Mutational analysis of a minibinder against a Cytophagales RNA-binding protein

The target was an RNA-binding protein from Cytophagales, possibly a single domain of it.

Target sequence: MNKFKPRYTERTRNQSTSSVKEVLEKYLEIYRLKESFDETYVTAHWEKIMGKPIASRTTSVFVKGNTLYVQLDSAPLREELVRAKGKILEMVNAEMGKTLVTDIVYF

Starting binder sequence: DEEDEEESSSIRRIRRRQIRRLRREFIEFISDLFKLLISEAEEEGDEGSAEDLEKEYEELMRKVESMSDEEFLKFVSKIFSS

Predicted starting complex, target first:
Amino acid sequence: MNKFKPRYTERTRNQSTSSVKEVLEKYLEIYRLKESFDETYVTAHWEKIMGKPIASRTTSVFVKGNTLYVQLDSAPLREELVRAKGKILEMVNAEMGKTLVTDIVYF
Amino acid sequence: DEEDEEESSSIRRIRRRQIRRLRREFIEFISDLFKLLISEAEEEGDEGSAEDLEKEYEELMRKVESMSDEEFLKFVSKIFSS
């Protein structure tokens, strides 16, 4: 009989309406945190995904919604990447192991 | 010291800012989660569990706040990876 030091006793709390709401709120917070992580991961690993020549010309990169936003300081490079949009989406999503982005906006 | 600062100051700045935002969001989430768990333990009269949770919270916060940006990103990556 372990009454001296239980971690979680048999009086584990029963579910109530407010408990369900609190659980749902925690799931929403985890989901938002995972979204923030995924966005951070793409920007943190941009050079790994795209290579040094592209990363060195990138002045801004971020994800919002399902769109990857990329700013470059080279018009010829930007034109190359516009034509390679499908490949870039594949590379980013492959790194993520899921379909994170479905479009790219160059600005 | 080396060439790192010259190569990607924009990308490095963006990376640092995004990791800092993620760290702040993570800390807020864990703080709220531990507050909920401790409150539930106290309501059930389980003071031992509440004290254990308080210690775990303090240790986790010290660790997370002391991590470098690289360490923190790897830490969170492990949590969200299968």

None of these binders was made or assayed, and all structures and binding effects are predictions.

Round 1 combined Gln18→His, Phe29→Ile and Leu73→Asp. In the starting binder, Gln18 lay against target Thr40, Phe29 against target Glu29, Ile30 and Leu33, and Leu73 against target Phe37. The predicted binding call was a large loss. No reliable complex emerged. Placing a charge beside an aromatic ring may have been costly, but the three effects could not be separated.

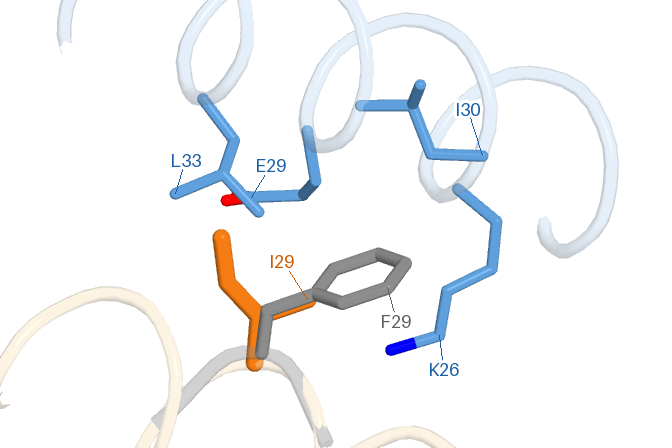
Phe29→Ile, overlaid on the earlier pose near target Glu29, Ile30 and Leu33, with the old side chain gray, the new one orange and target residues blue. These views use one predicted model apiece and draw its polar contacts as dashes; a bond that most other predictions lack is treated as absent in the text.

Round 2 tested Phe29→Val alone, replacing the ring that met target Glu29, Ile30 and Leu33. The variant behaved as an improved binder in the model and became the template, the design on which further mutations were made. The binder repositioned, with Val29 against target Tyr27, Tyr31 and Leu33. The smaller side chain probably let helix 2 settle against this nonpolar patch.

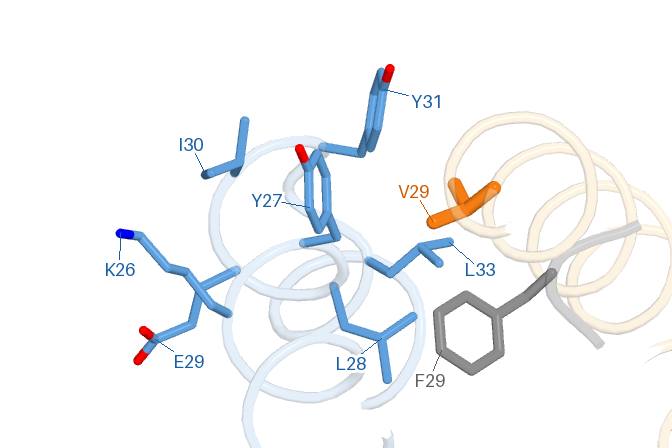
Phe29→Val among target Tyr27, Glu29, Ile30, Tyr31 and Leu33.

Round 3 introduced Glu25→Lys, Glu40→Gln and Val76→Met. Glu25 had hydrogen-bonded to target Ser36, Glu40 had no persistent contact, and Val76 had touched target Phe37. This binder was predicted to grip the target better, and all three mutations entered the template. Lys25 kept the hydrogen bond, both it and Met76 reached target Leu33, and Gln40 remained uninvolved. Extra nonpolar contact or reduced negative charge may have helped, though no mutation was isolated.

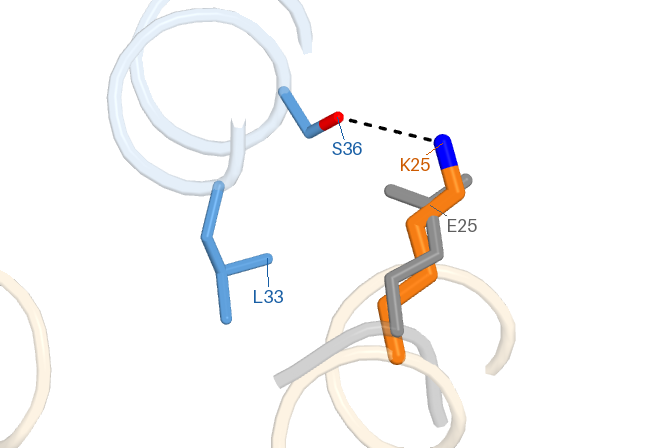
Glu25→Lys beside target Leu33 and Ser36.

Round 4 comprised Ile11→Asn, Lys25→Tyr and Leu33→Met. Ile11 had rested on target Trp46, Lys25 on target Leu33 and Ser36, and the binder's Leu33 on target Val23, Leu24 and Tyr27. The computed call was essentially no change, and the template was kept. Asn11 lost Trp46, Tyr25 traded the Ser36 hydrogen bond for one to the backbone of target Tyr31, and Met33 preserved leucine's contacts. Gains and losses may have cancelled.

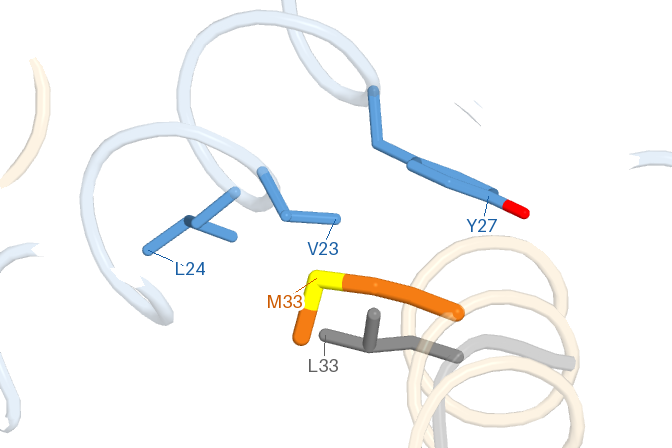
Leu33→Met with target Val23, Leu24 and Tyr27.

Round 5 made Leu22→Pro, Leu33→Phe and Leu36→Ala. Leu22 had sat against target Ser36, Phe37 and Thr40, and Leu33 against target Val23, Leu24 and Tyr27, while Leu36 only grazed target Tyr27. The variant was modelled as a severely compromised binder and was dropped. It could not be placed reliably. Proline, which lacks a backbone hydrogen-bond donor, may have disrupted helix 2, although the other mutations could also have contributed.

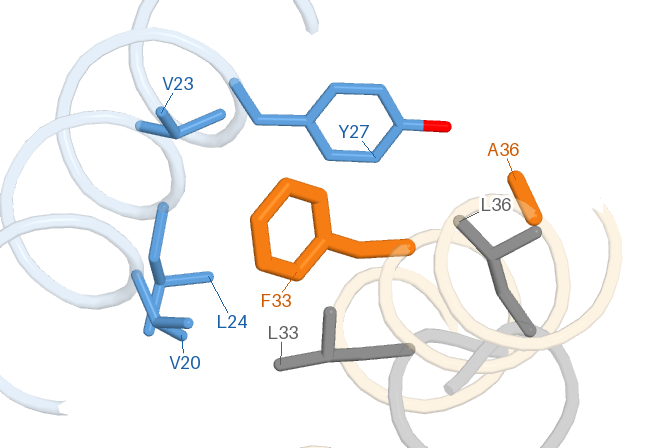
Leu33→Phe and Leu36→Ala near target Val20, Val23, Leu24 and Tyr27.

Round 6 tested Glu28→Leu, at a binder position in marginal contact with target Tyr31. The predicted grip was about the same, so the template stood. Leu28 found no lasting partner, suggesting that this position lay outside the useful interface.

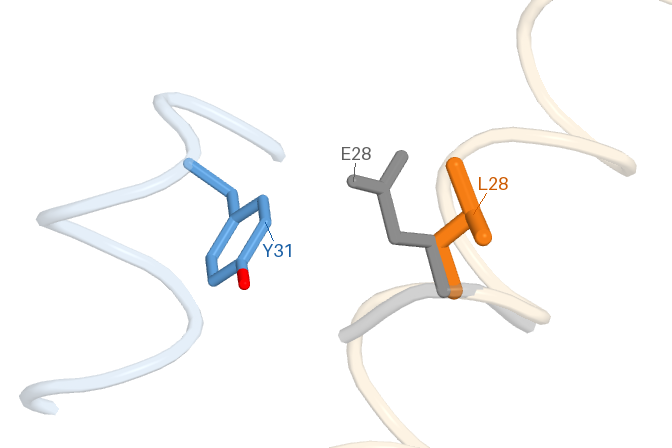
Glu28→Leu near target Tyr31.

Round 7 combined Leu22→Val, Asp32→Gln and Leu73→Val. Leu22 had spanned target Ser36, Phe37 and Thr40, Asp32 had lain against and hydrogen-bonded to target Tyr31, and Leu73 had skimmed target Phe37, Thr40, Ala44 and His45. The predicted call was a large loss, and the set was discarded. Val22 no longer reached Thr40, Gln32 kept only the hydrogen bond, and Val73 met Phe37. The binder's Lys25 also lost its bond to target Ser36. Thinner packing along helix 2 was a plausible cause.

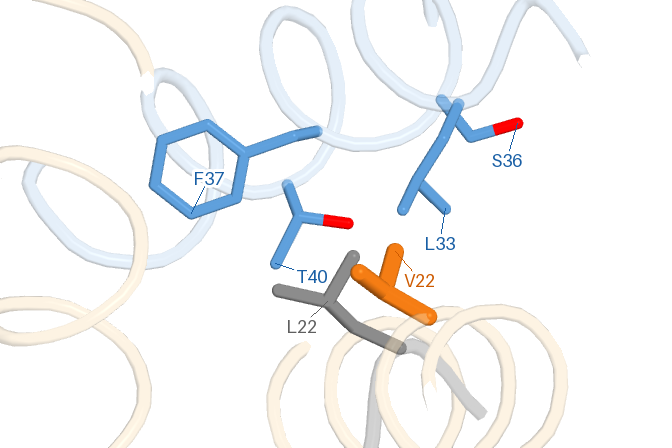
Leu22→Val with target Ser36, Phe37 and Thr40.

Round 8 examined Val29→Ile, where valine touched target Tyr27, Tyr31 and Leu33. The variant was computed to be a compromised binder and was not retained. The binding mode moved, and Ile29 contacted only Leu33. Since valine had also outperformed phenylalanine, the site appeared to have little room for even one more carbon.

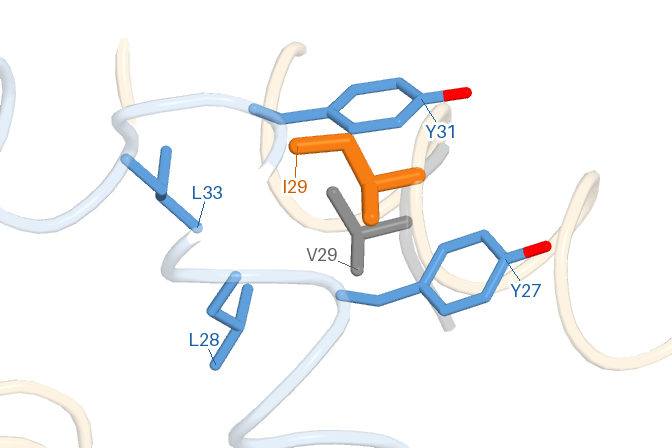
Val29→Ile among target Tyr27, Tyr31 and Leu33.

Round 9 tested Asp32→Glu, lengthening the side chain that hydrogen-bonded to and lay against target Tyr31. This binder was expected to grip worse, leaving the template unchanged. It shifted on the target, and Glu32 merely brushed Tyr31. Because the charge was unchanged, the extra length probably spoiled the fit.

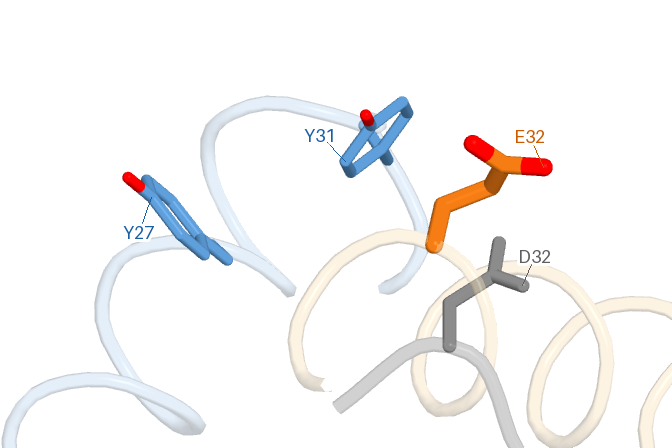
Asp32→Glu near target Tyr27 and Tyr31.

Round 10 introduced Leu22→His, Phe26→Met and Phe80→Ile. Leu22 had contacted target Ser36, Phe37 and Thr40. Both phenylalanines had touched target Leu28 and Leu33, with Phe80 also reaching target Lys34 and Phe37. The modelled call was a large loss, and the mutations were set aside. No dependable complex was obtained, perhaps because two rings were removed and a polar group was added within one hydrophobic cluster.

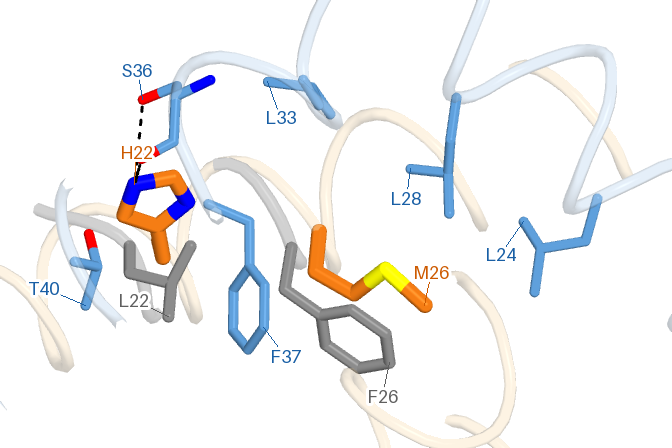
Leu22→His and Phe26→Met near target Leu28, Leu33, Ser36, Phe37 and Thr40.

Round 11 comprised Leu22→Ile, Leu73→Lys and Phe80→Gln. Leu22 had met target Ser36, Phe37 and Thr40, Leu73 had lightly touched the surface around Phe37, and Phe80 had covered target Leu28, Leu33, Lys34 and Phe37. The variant was predicted to be a severely compromised binder and was abandoned. In an altered pose, Ile22 lost Thr40, Lys73 lay against Phe37, and Gln80 retained only Lys34. Reduced hydrophobic coverage likely outweighed new contacts around target Thr58.

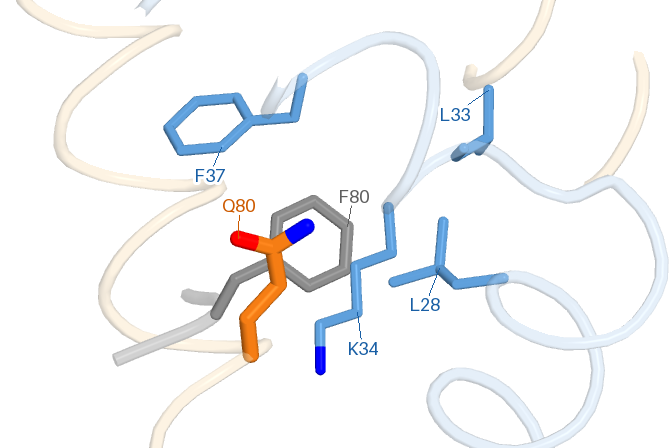
Phe80→Gln with target Leu28, Leu33, Lys34 and Phe37.

Round 12 made Leu22→Val, Lys25→Arg and Leu73→Met. Leu22 had bridged target Ser36, Phe37 and Thr40, Lys25 had engaged target Leu33 and Ser36, and Leu73 had made only glancing contacts. The computed grip was far worse, and the template was kept. Val22 held only Thr40, and Arg25 bonded instead to the backbone of target Tyr31. Met73 gained firmer contact with target Phe37, Thr40 and Tyr41, which apparently could not offset the losses along helix 2.

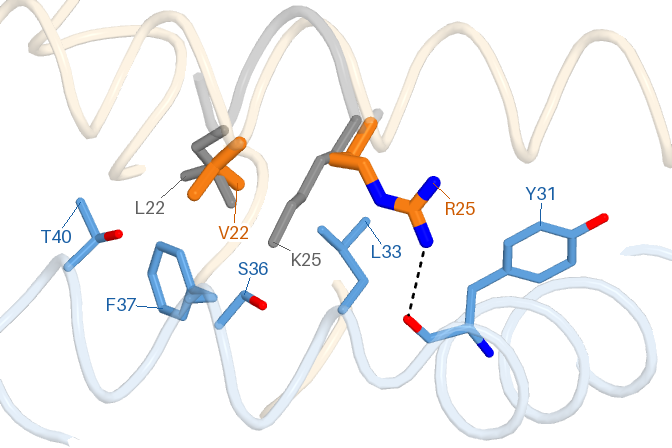
Leu22→Val and Lys25→Arg near target Tyr31, Leu33, Ser36, Phe37 and Thr40.

Round 13 combined Ile14→Tyr, Leu33→Arg and Met76→Trp. Ile14 had touched target Ser60, the binder's Leu33 had met target Val23, Leu24 and Tyr27, and Met76 had met target Leu33 and Phe37. The predicted call was a large loss, and nothing was carried forward. The binder had no trustworthy placement. A charge in a nonpolar patch, or crowding by either new ring, could have been responsible.

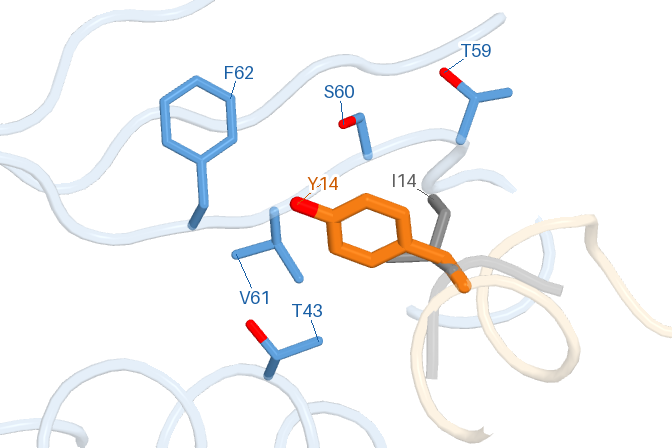
Ile14→Tyr near target Thr43, Thr59, Ser60, Val61 and Phe62.

Round 14 tested the binder's Leu33→Asn alone, at its contact with target Val23, Leu24 and Tyr27. The variant behaved as a compromised binder in the model and was rejected. Asn33 kept only Tyr27, and as the binder moved, its Val29 lost target Tyr27 and Tyr31. A short polar side chain seemed unable to cover the patch as leucine and methionine had.

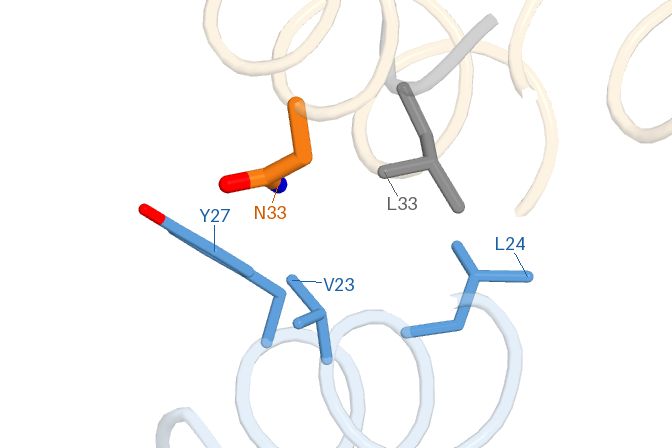
Leu33→Asn with target Val23, Leu24 and Tyr27.

Round 15 examined Ile30→Glu, where isoleucine had only slight contact with target Leu24. This binder was predicted to grip worse and was not adopted. Glu30 made no stable contact, but the complex rearranged, separating the binder's Phe26 from target Leu28 and its Val29 from target Tyr27 and Tyr31. The effect was probably indirect, perhaps through the binder's own packing.

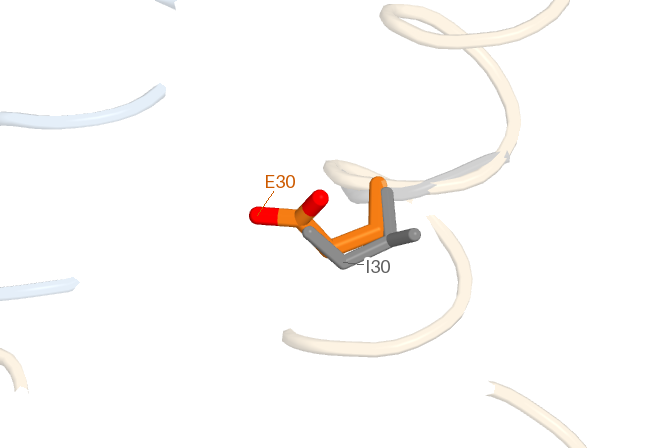
Ile30→Glu, with the earlier binder overlaid on the new pose and no target residue near enough to draw.

Round 16 tested Ile14→Asn, at the residue resting against target Ser60. The computed call was a gain, and the variant became the template. Asn14 hydrogen-bonded to Ser60 and to the backbone of target Val61, while lying against both. The amide likely satisfied polar groups on this strand that isoleucine could not, outweighing the contact each of the binder's Phe26 and Phe80 gave up.

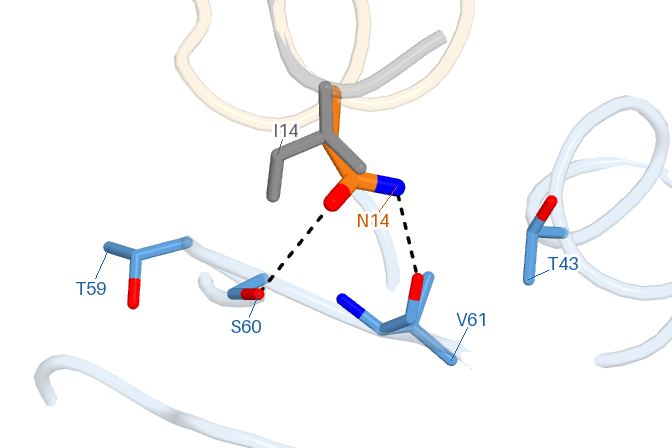
Ile14→Asn with target Thr43, Thr59, Ser60 and Val61.

Round 17 introduced Arg15→Phe, Leu37→Ile and Ser77→Asp. Arg15 had lain against target Ala44, Leu37 had no regular partner, and Ser77 had grazed target Phe37. The variant was modelled as a severely compromised binder, so the template remained. Phe15 kept Ala44, Ile37 stayed unengaged, and Asp77 pressed against Phe37. The binder moved, and its Asn14 lost target Ser60. That loss or the charge beside Phe37 may have contributed.

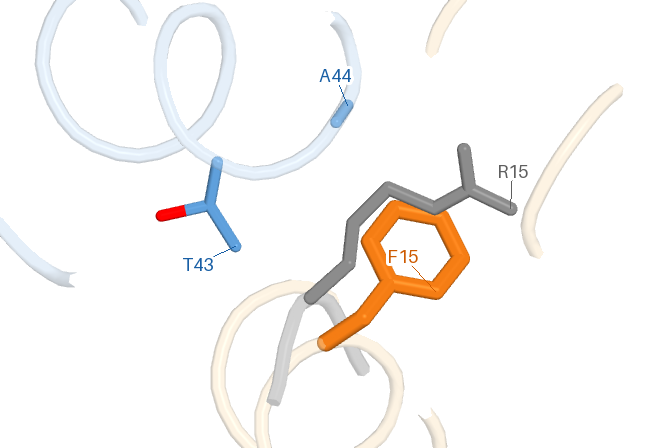
Arg15→Phe near target Thr43 and Ala44.

The best design came from round 16 and carried Ile14→Asn, Glu25→Lys, Phe29→Val, Glu40→Gln and Val76→Met. Its predicted binding was far better than that of the starting binder, with a confidently modelled interface.

Final binder sequence: DEEDEEESSSIRRNRRRQIRRLRRKFIEVISDLFKLLISQAEEEGDEGSAEDLEKEYEELMRKVESMSDEEFLKFMSKIFSS

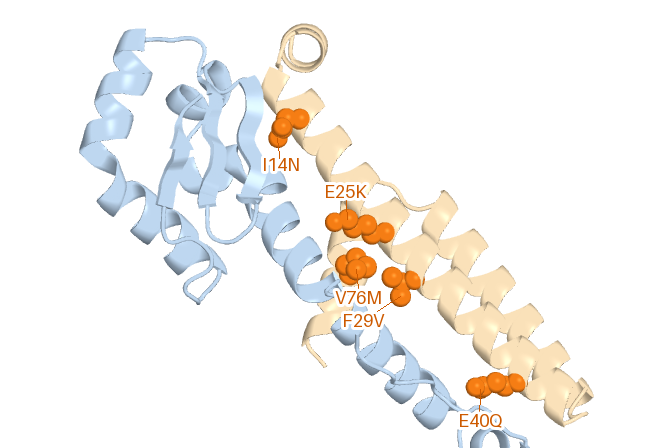
The final complex, with the target pale blue, the binder pale orange and side chains that differ from the start as orange spheres.

Overall, the predictions favored closely fitted nonpolar side chains against the target's helices and a polar one against its strand. Single mutations supported a small valine at binder position 29 for target Tyr27, Tyr31 and Leu33, a hydrophobic residue such as leucine at 33 for target Val23, Leu24 and Tyr27, a short aspartate at 32 near target Tyr31, and asparagine at 14 for target Ser60 and Val61. The binder's Leu22, Met76 and Phe80 surrounded target Phe37, while its Phe26 met target Leu28 and its Lys25 bonded to target Ser36. Every variant replacing Leu22 or Phe80 was predicted to be far worse, although each also carried other mutations. The predictions argued against enlarging position 29, lengthening 32, or placing a charge at 30 or a short polar group at 33, and, less certainly, against charged residues at 73 or 77 beside target Phe37.